# Mutating a nanobody against a death-on-curing toxin

A glutamate on one helix of the target lay where the starting nanobody's CDR1 and CDR3 loops converged, between an acidic surface and a patch of leucines. The target was a death-on-curing family toxin from a type II toxin-antitoxin system of Lactobacillaceae.

Target sequence: MDLNYILNSPLDQNTTEEANAQQTNEILDLLYKTVQPKLAGRGKTVYKIKDDKIQLQTEADKINIQINKREMDFLSVEDIIELNKEAQSLFEEEGIYGVAGLKDRGIVETAVNNIGKNSVVFGQDQFPTVSRKAAHLWFKLARYQAFNNGNKRTGLLATLNFLENNSYHVQYEELNLDKNYFYAVSKKIANDEWNEKDIQNFILKVCKLNLKEVHHD

Starting nanobody: EVQLVESGGGLVQAGDSLRLSCTASGRTLSVYDVAWFRQAPGKEREFVSVIRVRNGRTDYADSVRGRFSISADSAKNTVYLQMNSLKPEDTAVYYCAVGLLNLLGLGPEEPDYIHWGQGTQVTVSS

Predicted starting complex, target first:
Amino acid sequence: MDLNYILNSPLDQNTTEEANAQQTNEILDLLYKTVQPKLAGRGKTVYKIKDDKIQLQTEADKINIQINKREMDFLSVEDIIELNKEAQSLFEEEGIYGVAGLKDRGIVETAVNNIGKNSVVFGQDQFPTVSRKAAHLWFKLARYQAFNNGNKRTGLLATLNFLENNSYHVQYEELNLDKNYFYAVSKKIANDEWNEKDIQNFILKVCKLNLKEVHHD
Amino acid sequence: EVQLVESGGGLVQAGDSLRLSCTASGRTLSVYDVAWFRQAPGKEREFVSVIRVRNGRTDYADSVRGRFSISADSAKNTVYLQMNSLKPEDTAVYYCAVGLLNLLGLGPEEPDYIHWGQGTQVTVSS
Repeated sequence: MDLNYILNSPLDQNTTEEANAQQTNEILDLLYKTVQPKLAGRGKTVYKIKDDKIQLQTEADKINIQINKREMDFLSVEDIIELNKEAQSLFEEEGIYGVAGLKDRGIVETAVNNIGKNSVVFGQDQFPTVSRKAAHLWFKLARYQAFNNGNKRTGLLATLNFLENNSYHVQYEELNLDKNYFYAVSKKIANDEWNEKDIQNFILKVCKLNLKEVHHD
Repeated sequence: EVQLVESGGGLVQAGDSLRLSCTASGRTLSVYDVAWFRQAPGKEREFVSVIRVRNGRTDYADSVRGRFSISADSAKNTVYLQMNSLKPEDTAVYYCAVGLLNLLGLGPEEPDYIHWGQGTQVTVSS
């Protein structure tokens, strides 16, 4: 059986070759995780990589993946402010309510700029992969008071959107997870129970890649 | 405040095509999922299609897959539903709605859509 997919693989044009190599390796690891359940039964998987194509083959199945490189999609400060406006309607509220809106724009600007235009410091990208950038974004937004209300929810929403906009997909059905579970994670981040490495490891554990299936008509 | 205005509905014959528009004002659609729902007389409102405006990822109800196509024009802050090969069963009021988590799969249900338009009538005669 031949299965054909397209992956829109994020590439940061404004970073180092080393960081892009780390991103490529993260994509390959997640790709294997994404594709393995689609293969019938147990058996050897033969793995071929040529240019922008990846082929995985067993005796019963062949999976072909076309890699389309796309510019990495970064949320703007305005995007994050927009997410905050909707944050309270989407999750159960615990704690104190106050005046809605932006409290400290500088916190949002720092979070956005650190993972984007300011990520390379002394020739090294401090946030070299989508998962590492997502972890920093979540950490900064959930833990600090950028907004009068909804910081934990905004951090979660921004992180999930950043992942999805870059071809990462949370395996909520396969892992039997819901939005309340992820809000509880955001509370742990806000309470300093998880560092950025813990957040990154969690993201890599729960994510797979969005593959677009090619349909024959 | 987000306001959604649907347009393009009307009376057509079976087999015809029709294009619906959903235009947002007040905010950009760049962080939203935009969906079409429909409600036929005497029936519950049902999902039709959804698009993530930012990256163009789409999904469709099985009843319309292959016949309907959803698209977005970010510059016009507008989402379109192209409806081809219309059937009398497609007769309904069509609503657009926006949400944040719908294509992420954490909020795919009707109550998770935050803002709704007023609706536009589509009538397909046999």

That glutamate was E86. Numbering runs sequentially along each chain, not by an antibody scheme. Structures and outcomes were computed, not measured, with each effect judged by comparing modelled interfaces. All mutations were in the nanobody, each mutant being built on the best design so far, the parent.

## V31Y and Y32L

In CDR1, V31 rested against the target's D79, E82 and L83, while Y32 hydrogen-bonded to E82 and E86. The mutant ranked far lower than the parent and had no reliable pose. Tyrosine may have crowded position 31, and leucine could not supply the hydroxyl of Y32.

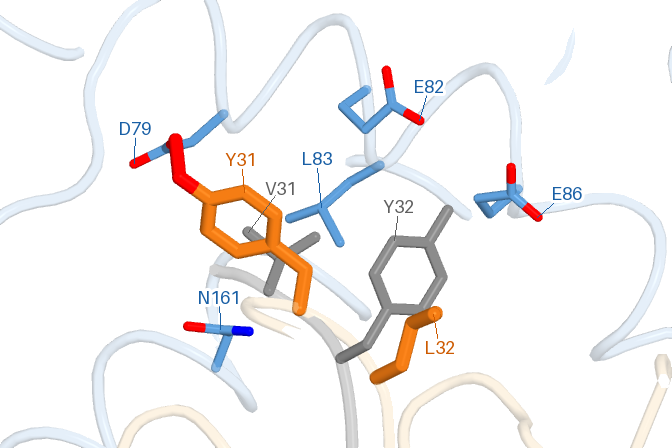
V31Y and Y32L, with old side chains gray, new ones orange, and target residues including D79, E82 and E86 blue. In every panel, a dashed line is a polar contact in that particular model; the text goes by what most predictions agree on, which may be fewer bonds.

## Y32R, R54L and L106N

Y32 bonded to the target's glutamates, R54 in CDR2 formed salt bridges with D73 and D79, and L106 in CDR3 lay against Y172, D178 and F182. Predicted binding was greatly reduced, leaving the placement uncertain. Losing the R54 salt bridges is one plausible cause.

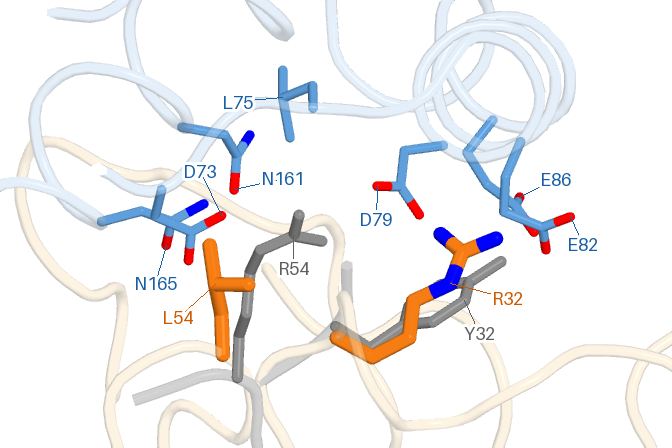
R54L and Y32R laid onto the parent's pose, near target D73, D79, E82 and E86.

## R52V and L104D

R52 hydrogen-bonded to the target's N161 and N165, and L104 touched L160 and E164. This pair came out far behind in the prediction. V52 only grazed E164, D104 met K179, and the binder's R57 lost its bond to N210. Valine probably could not replace arginine's reach and hydrogen bonds.

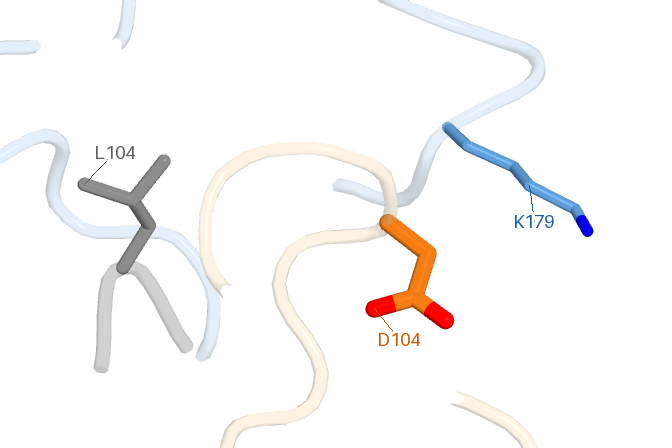
L104D beside target K179, with the parent laid onto the mutant's pose.

## V31I and L106S

V31 sat against the target's D79, E82 and L83, and L106 against Y172, D178 and F182. The mutant ranked higher and became the parent. I31 kept the same partners, perhaps filling the space better, while S106 merely brushed H169 and E173. Elsewhere in the binder, L101 reached K179 and Y32 lost its bond to E82. Either mutation could have supplied the gain.

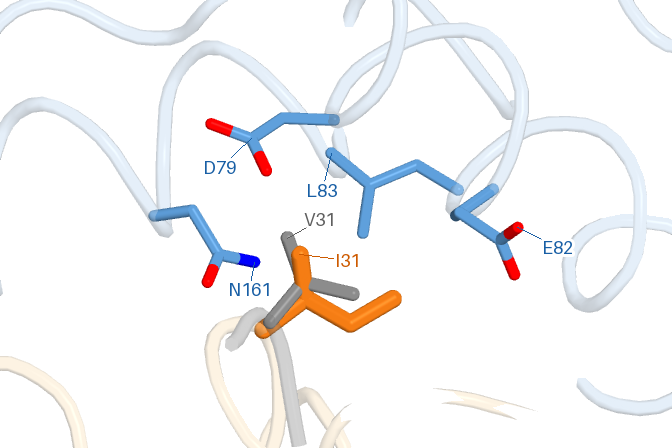
V31I among target D79, E82, L83 and N161.

## I31Q, R52N and L103R

I31 contacted the target's D79, E82 and L83, L103 lay on E164 and Y172, and R52 had bonded to N161 and N165 in the starting design. The prediction put this mutant far behind, without a dependable pose. Making hydrophobic contacts polar and shortening the arginine may both have hurt.

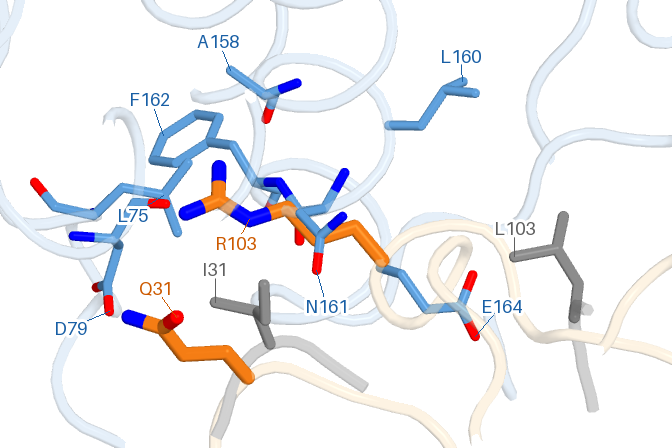
I31Q and L103R laid onto the parent's pose, near target D79, L160, N161 and E164.

## I31N, L104Q and S106H

I31 leaned on the target helix carrying L83, whereas L104 and S106 only skimmed the surface around H169. Predicted binding was reduced. N31 hydrogen-bonded to D79 but gave up E82 and L83, Q104 reached Y172, and H106 grazed E173. The new bond apparently did not repay the lost packing.

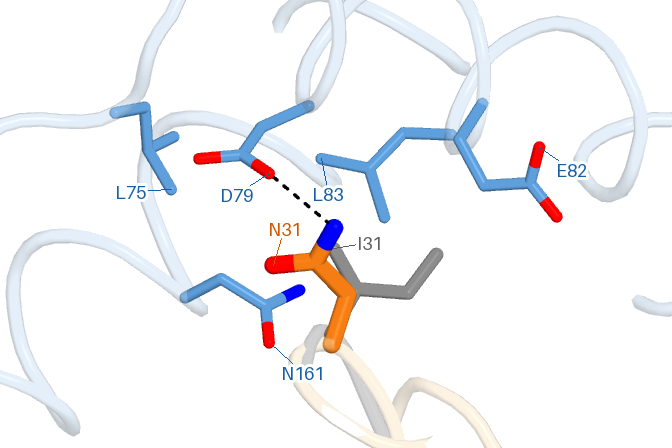
I31N with target D79, E82 and L83.

## S30N, L100M and L104P

S30 lightly touched the target's D79, L100 nestled among L83, E86, L90 and L157, and L104 brushed E164 and H169. The mutant ranked lower. N30 bonded to D79 and P104 settled against Y172, D178, K179 and F182, but M100 lost L157 and the neighbouring L101 lost K179. Those losses, or proline's constraint on the loop, may have outweighed the additions.

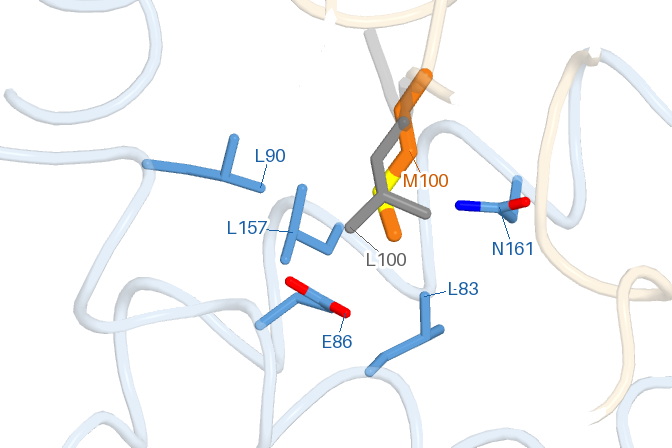
L100M among target L83, E86, L90 and L157.

## R27Q, R54G and G107Y

R27 formed salt bridges with the target's E82 and E86, as R54 did with D73 and D79, while G107 scarcely met E173. Predicted binding was sharply reduced, and no trustworthy pose emerged. Removing both arginines probably weakened the attraction to this acidic face.

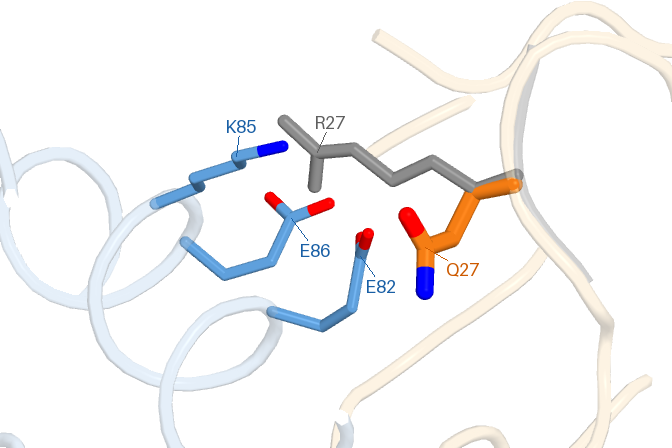
R27Q laid onto the parent's pose, beside target E82, K85 and E86.

## N55G, L103I and S106R

L103 rested on the target's E164 and Y172, with N55 grazing E164 and N165, and S106 grazing H169 and E173. This combination came out behind in the prediction. I103 traded Y172 for L160, G55 made no lasting contact, and R106 hardly reached E173. Leaving Y172 may have been the cost.

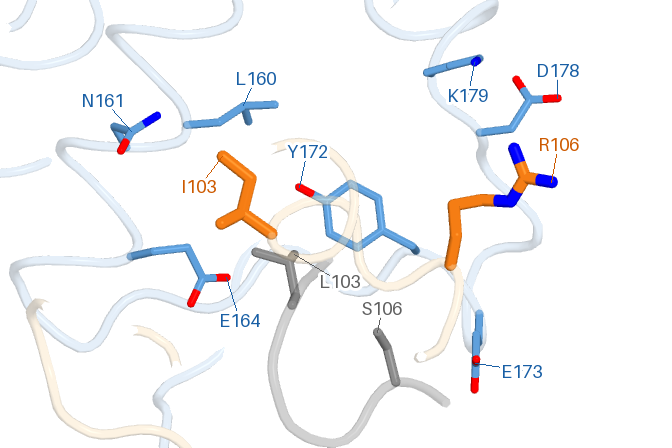
L103I and S106R near target L160, E164, Y172 and E173.

## L100A, L101G and I114P

These CDR3 residues covered the target's hydrophobic patch: L100 touched L83, L90 and L157, L101 touched F91, L157 and L160, and I114 touched L90. Predicted binding was essentially unchanged, and the parent was kept. All three positions lost contact, but the binder's L103 gained L160, N161 and a backbone bond to Y172, which may have compensated.

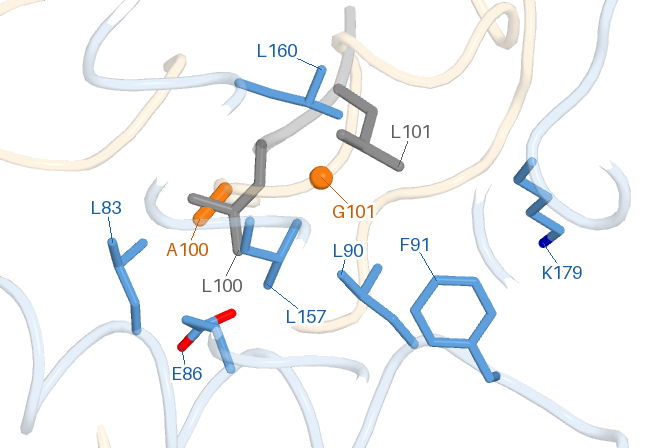
L100A and L101G facing target L83, L90, F91, L157 and L160.

## L103F, L104Y and E109R

L103 lay on the target's E164 and Y172, L104 skimmed E164 and H169, and E109 sat near the similarly charged E173. Predicted binding improved, making this mutant the parent. F103 lay against Y172, Y104 stayed peripheral, and R109 had no steady partner. The binder's S106 gained bonds to E173, and its I31 backbone bonded to N161. Aromatic packing and relief of repulsion are both plausible reasons.

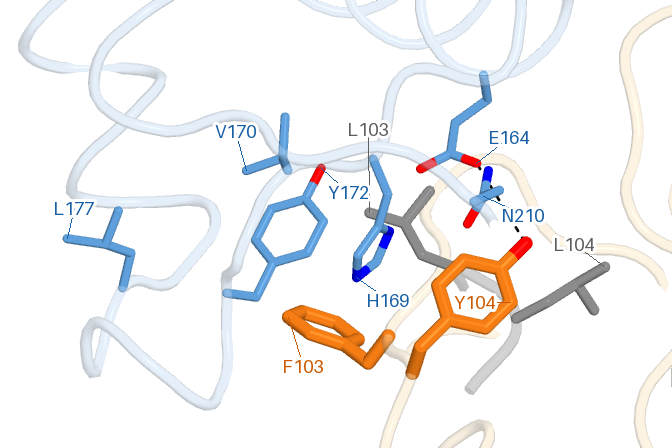
L103F and L104Y near target E164, H169 and Y172.

## L100F, L101Y and N102D

L100 contacted the target's L83, E86 and L157, L101 contacted L157, L160 and K179, and N102 brushed E164, H169 and Y172. The mutant ranked far lower and could not be placed with confidence. Phenylalanine may have been too bulky, or aspartate repelled by E164.

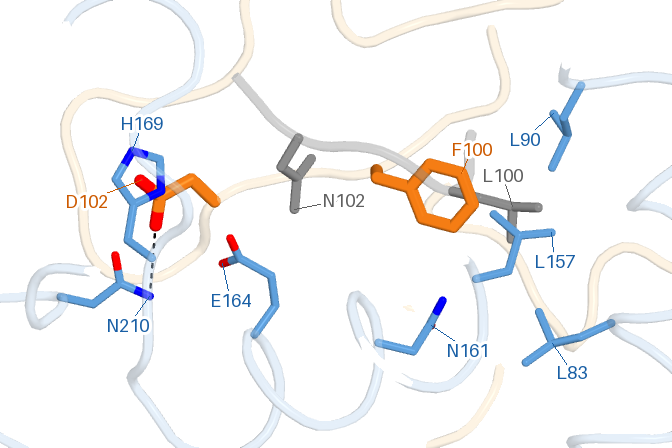
L100F and N102D with target L83, L157, E164 and H169.

## N55T, L100V and L101Y

N55 hydrogen-bonded to the backbone of the target's E164, while L100 and L101 covered L83, L157 and L160. This mutant came out ahead in the prediction and became the parent. T55 rested on N165, V100 kept its packing and added a backbone bond to N161, and Y101 lay on L160 while bonding to Y172. The binder's F103 also reached F91. Since tyrosine was accommodated at 101 here, the previous loss more likely involved L100F or N102D.

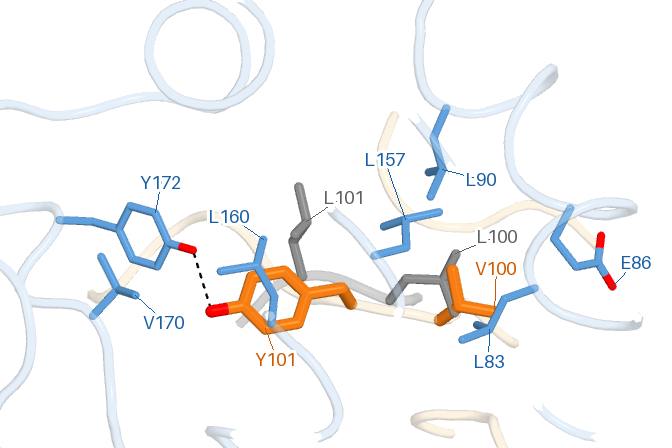
L100V and L101Y among target L83, L157, L160 and Y172.

## R27Y, I31K and R54L

R27 paired with the target's E82, R54 with D73 and D79, and I31 touched D79, E82 and L83. Predicted binding was heavily reduced, with no convincing pose. A lysine at 31 seemingly could not stand in for arginines placed to form salt bridges.

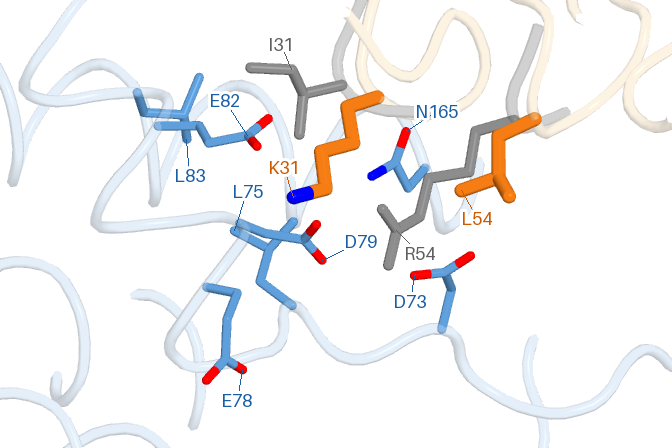
R54L and I31K laid onto the parent's pose, near target D73, D79, E82 and L83.

## G105Y and P111G

G105 made glancing contact with the target's Y172 and E173, as P111 did with L90. The mutant ranked about level with the parent, which stayed. Y105 gained H169 and G111 remained marginal, but Y101 lost its bond to Y172 and F103 left F91, so the effects may have cancelled.

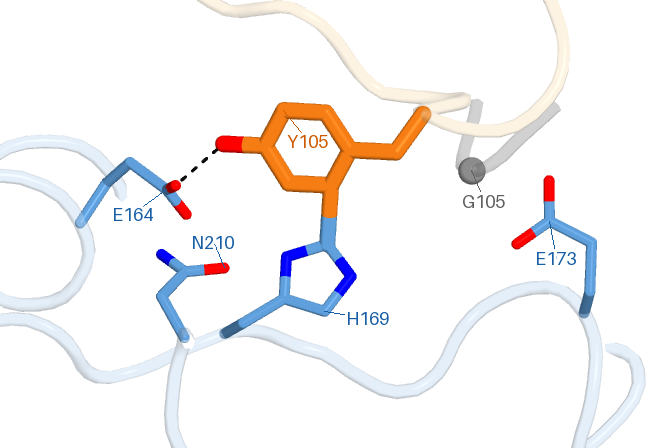
G105Y near target E164, H169 and E173.

## I31V, F103V and D112K

I31 touched the target's D79, E82 and L83, F103 spanned F91, L157, L160, Y172 and K179, and D112 formed a salt bridge with K179. The mutant ranked lower. V31 kept its partners, V103 reached only L160, Y172 and F182, and K112 found no stable contact. Losing the ring and the salt bridge probably mattered most.

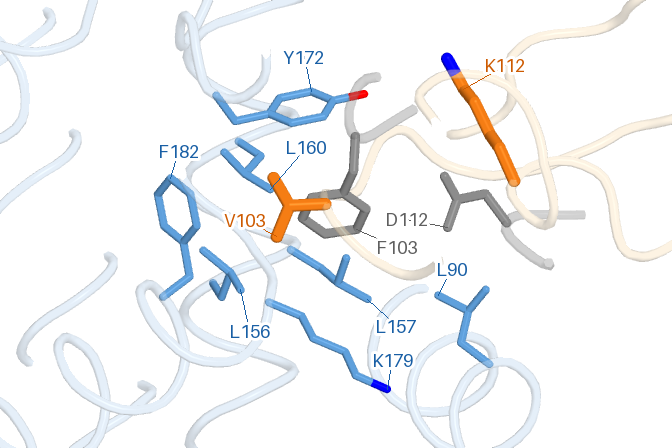
F103V and D112K with target L157, L160, Y172 and K179.

## What the target wants from a binder

The best design carried V31I, N55T, L100V, L101Y, L103F, L104Y, L106S and E109R. It ranked far higher than the start, with a confidently predicted interface.

Final nanobody: EVQLVESGGGLVQAGDSLRLSCTASGRTLSIYDVAWFRQAPGKEREFVSVIRVRTGRTDYADSVRGRFSISADSAKNTVYLQMNSLKPEDTAVYYCAVGVYNFYGSGPREPDYIHWGQGTQVTVSS

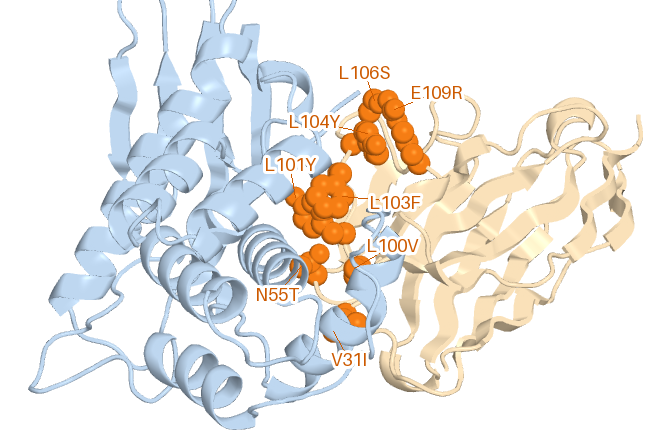
The final complex, with the target pale blue, the binder pale orange, and side chains that differ from the start as orange spheres.

Along the target's acidic face, the predictions favored keeping the binder's arginines: R27 at E82, R54 at D73 and D79, and R52 at N161 and N165. Every mutant that replaced one fell far behind, though always alongside other mutations. The binder's R57 also paired with E164, and its Y32 and H115 hydrogen-bonded to E86. Position 31 fared best as a branched hydrophobic residue against the target's L83.

Over the leucine patch, the predictions favored a compact aliphatic side chain at binder position 100, with aromatics at 101 and 103 reaching the target's L160 and Y172. They also favored keeping D112 opposite the target's K179. They argued against polar or bulky residues at 31, a large ring at 100, and acidic residues near the target's E164 or E173. Because the mutations came in groups, each preference remains an inference.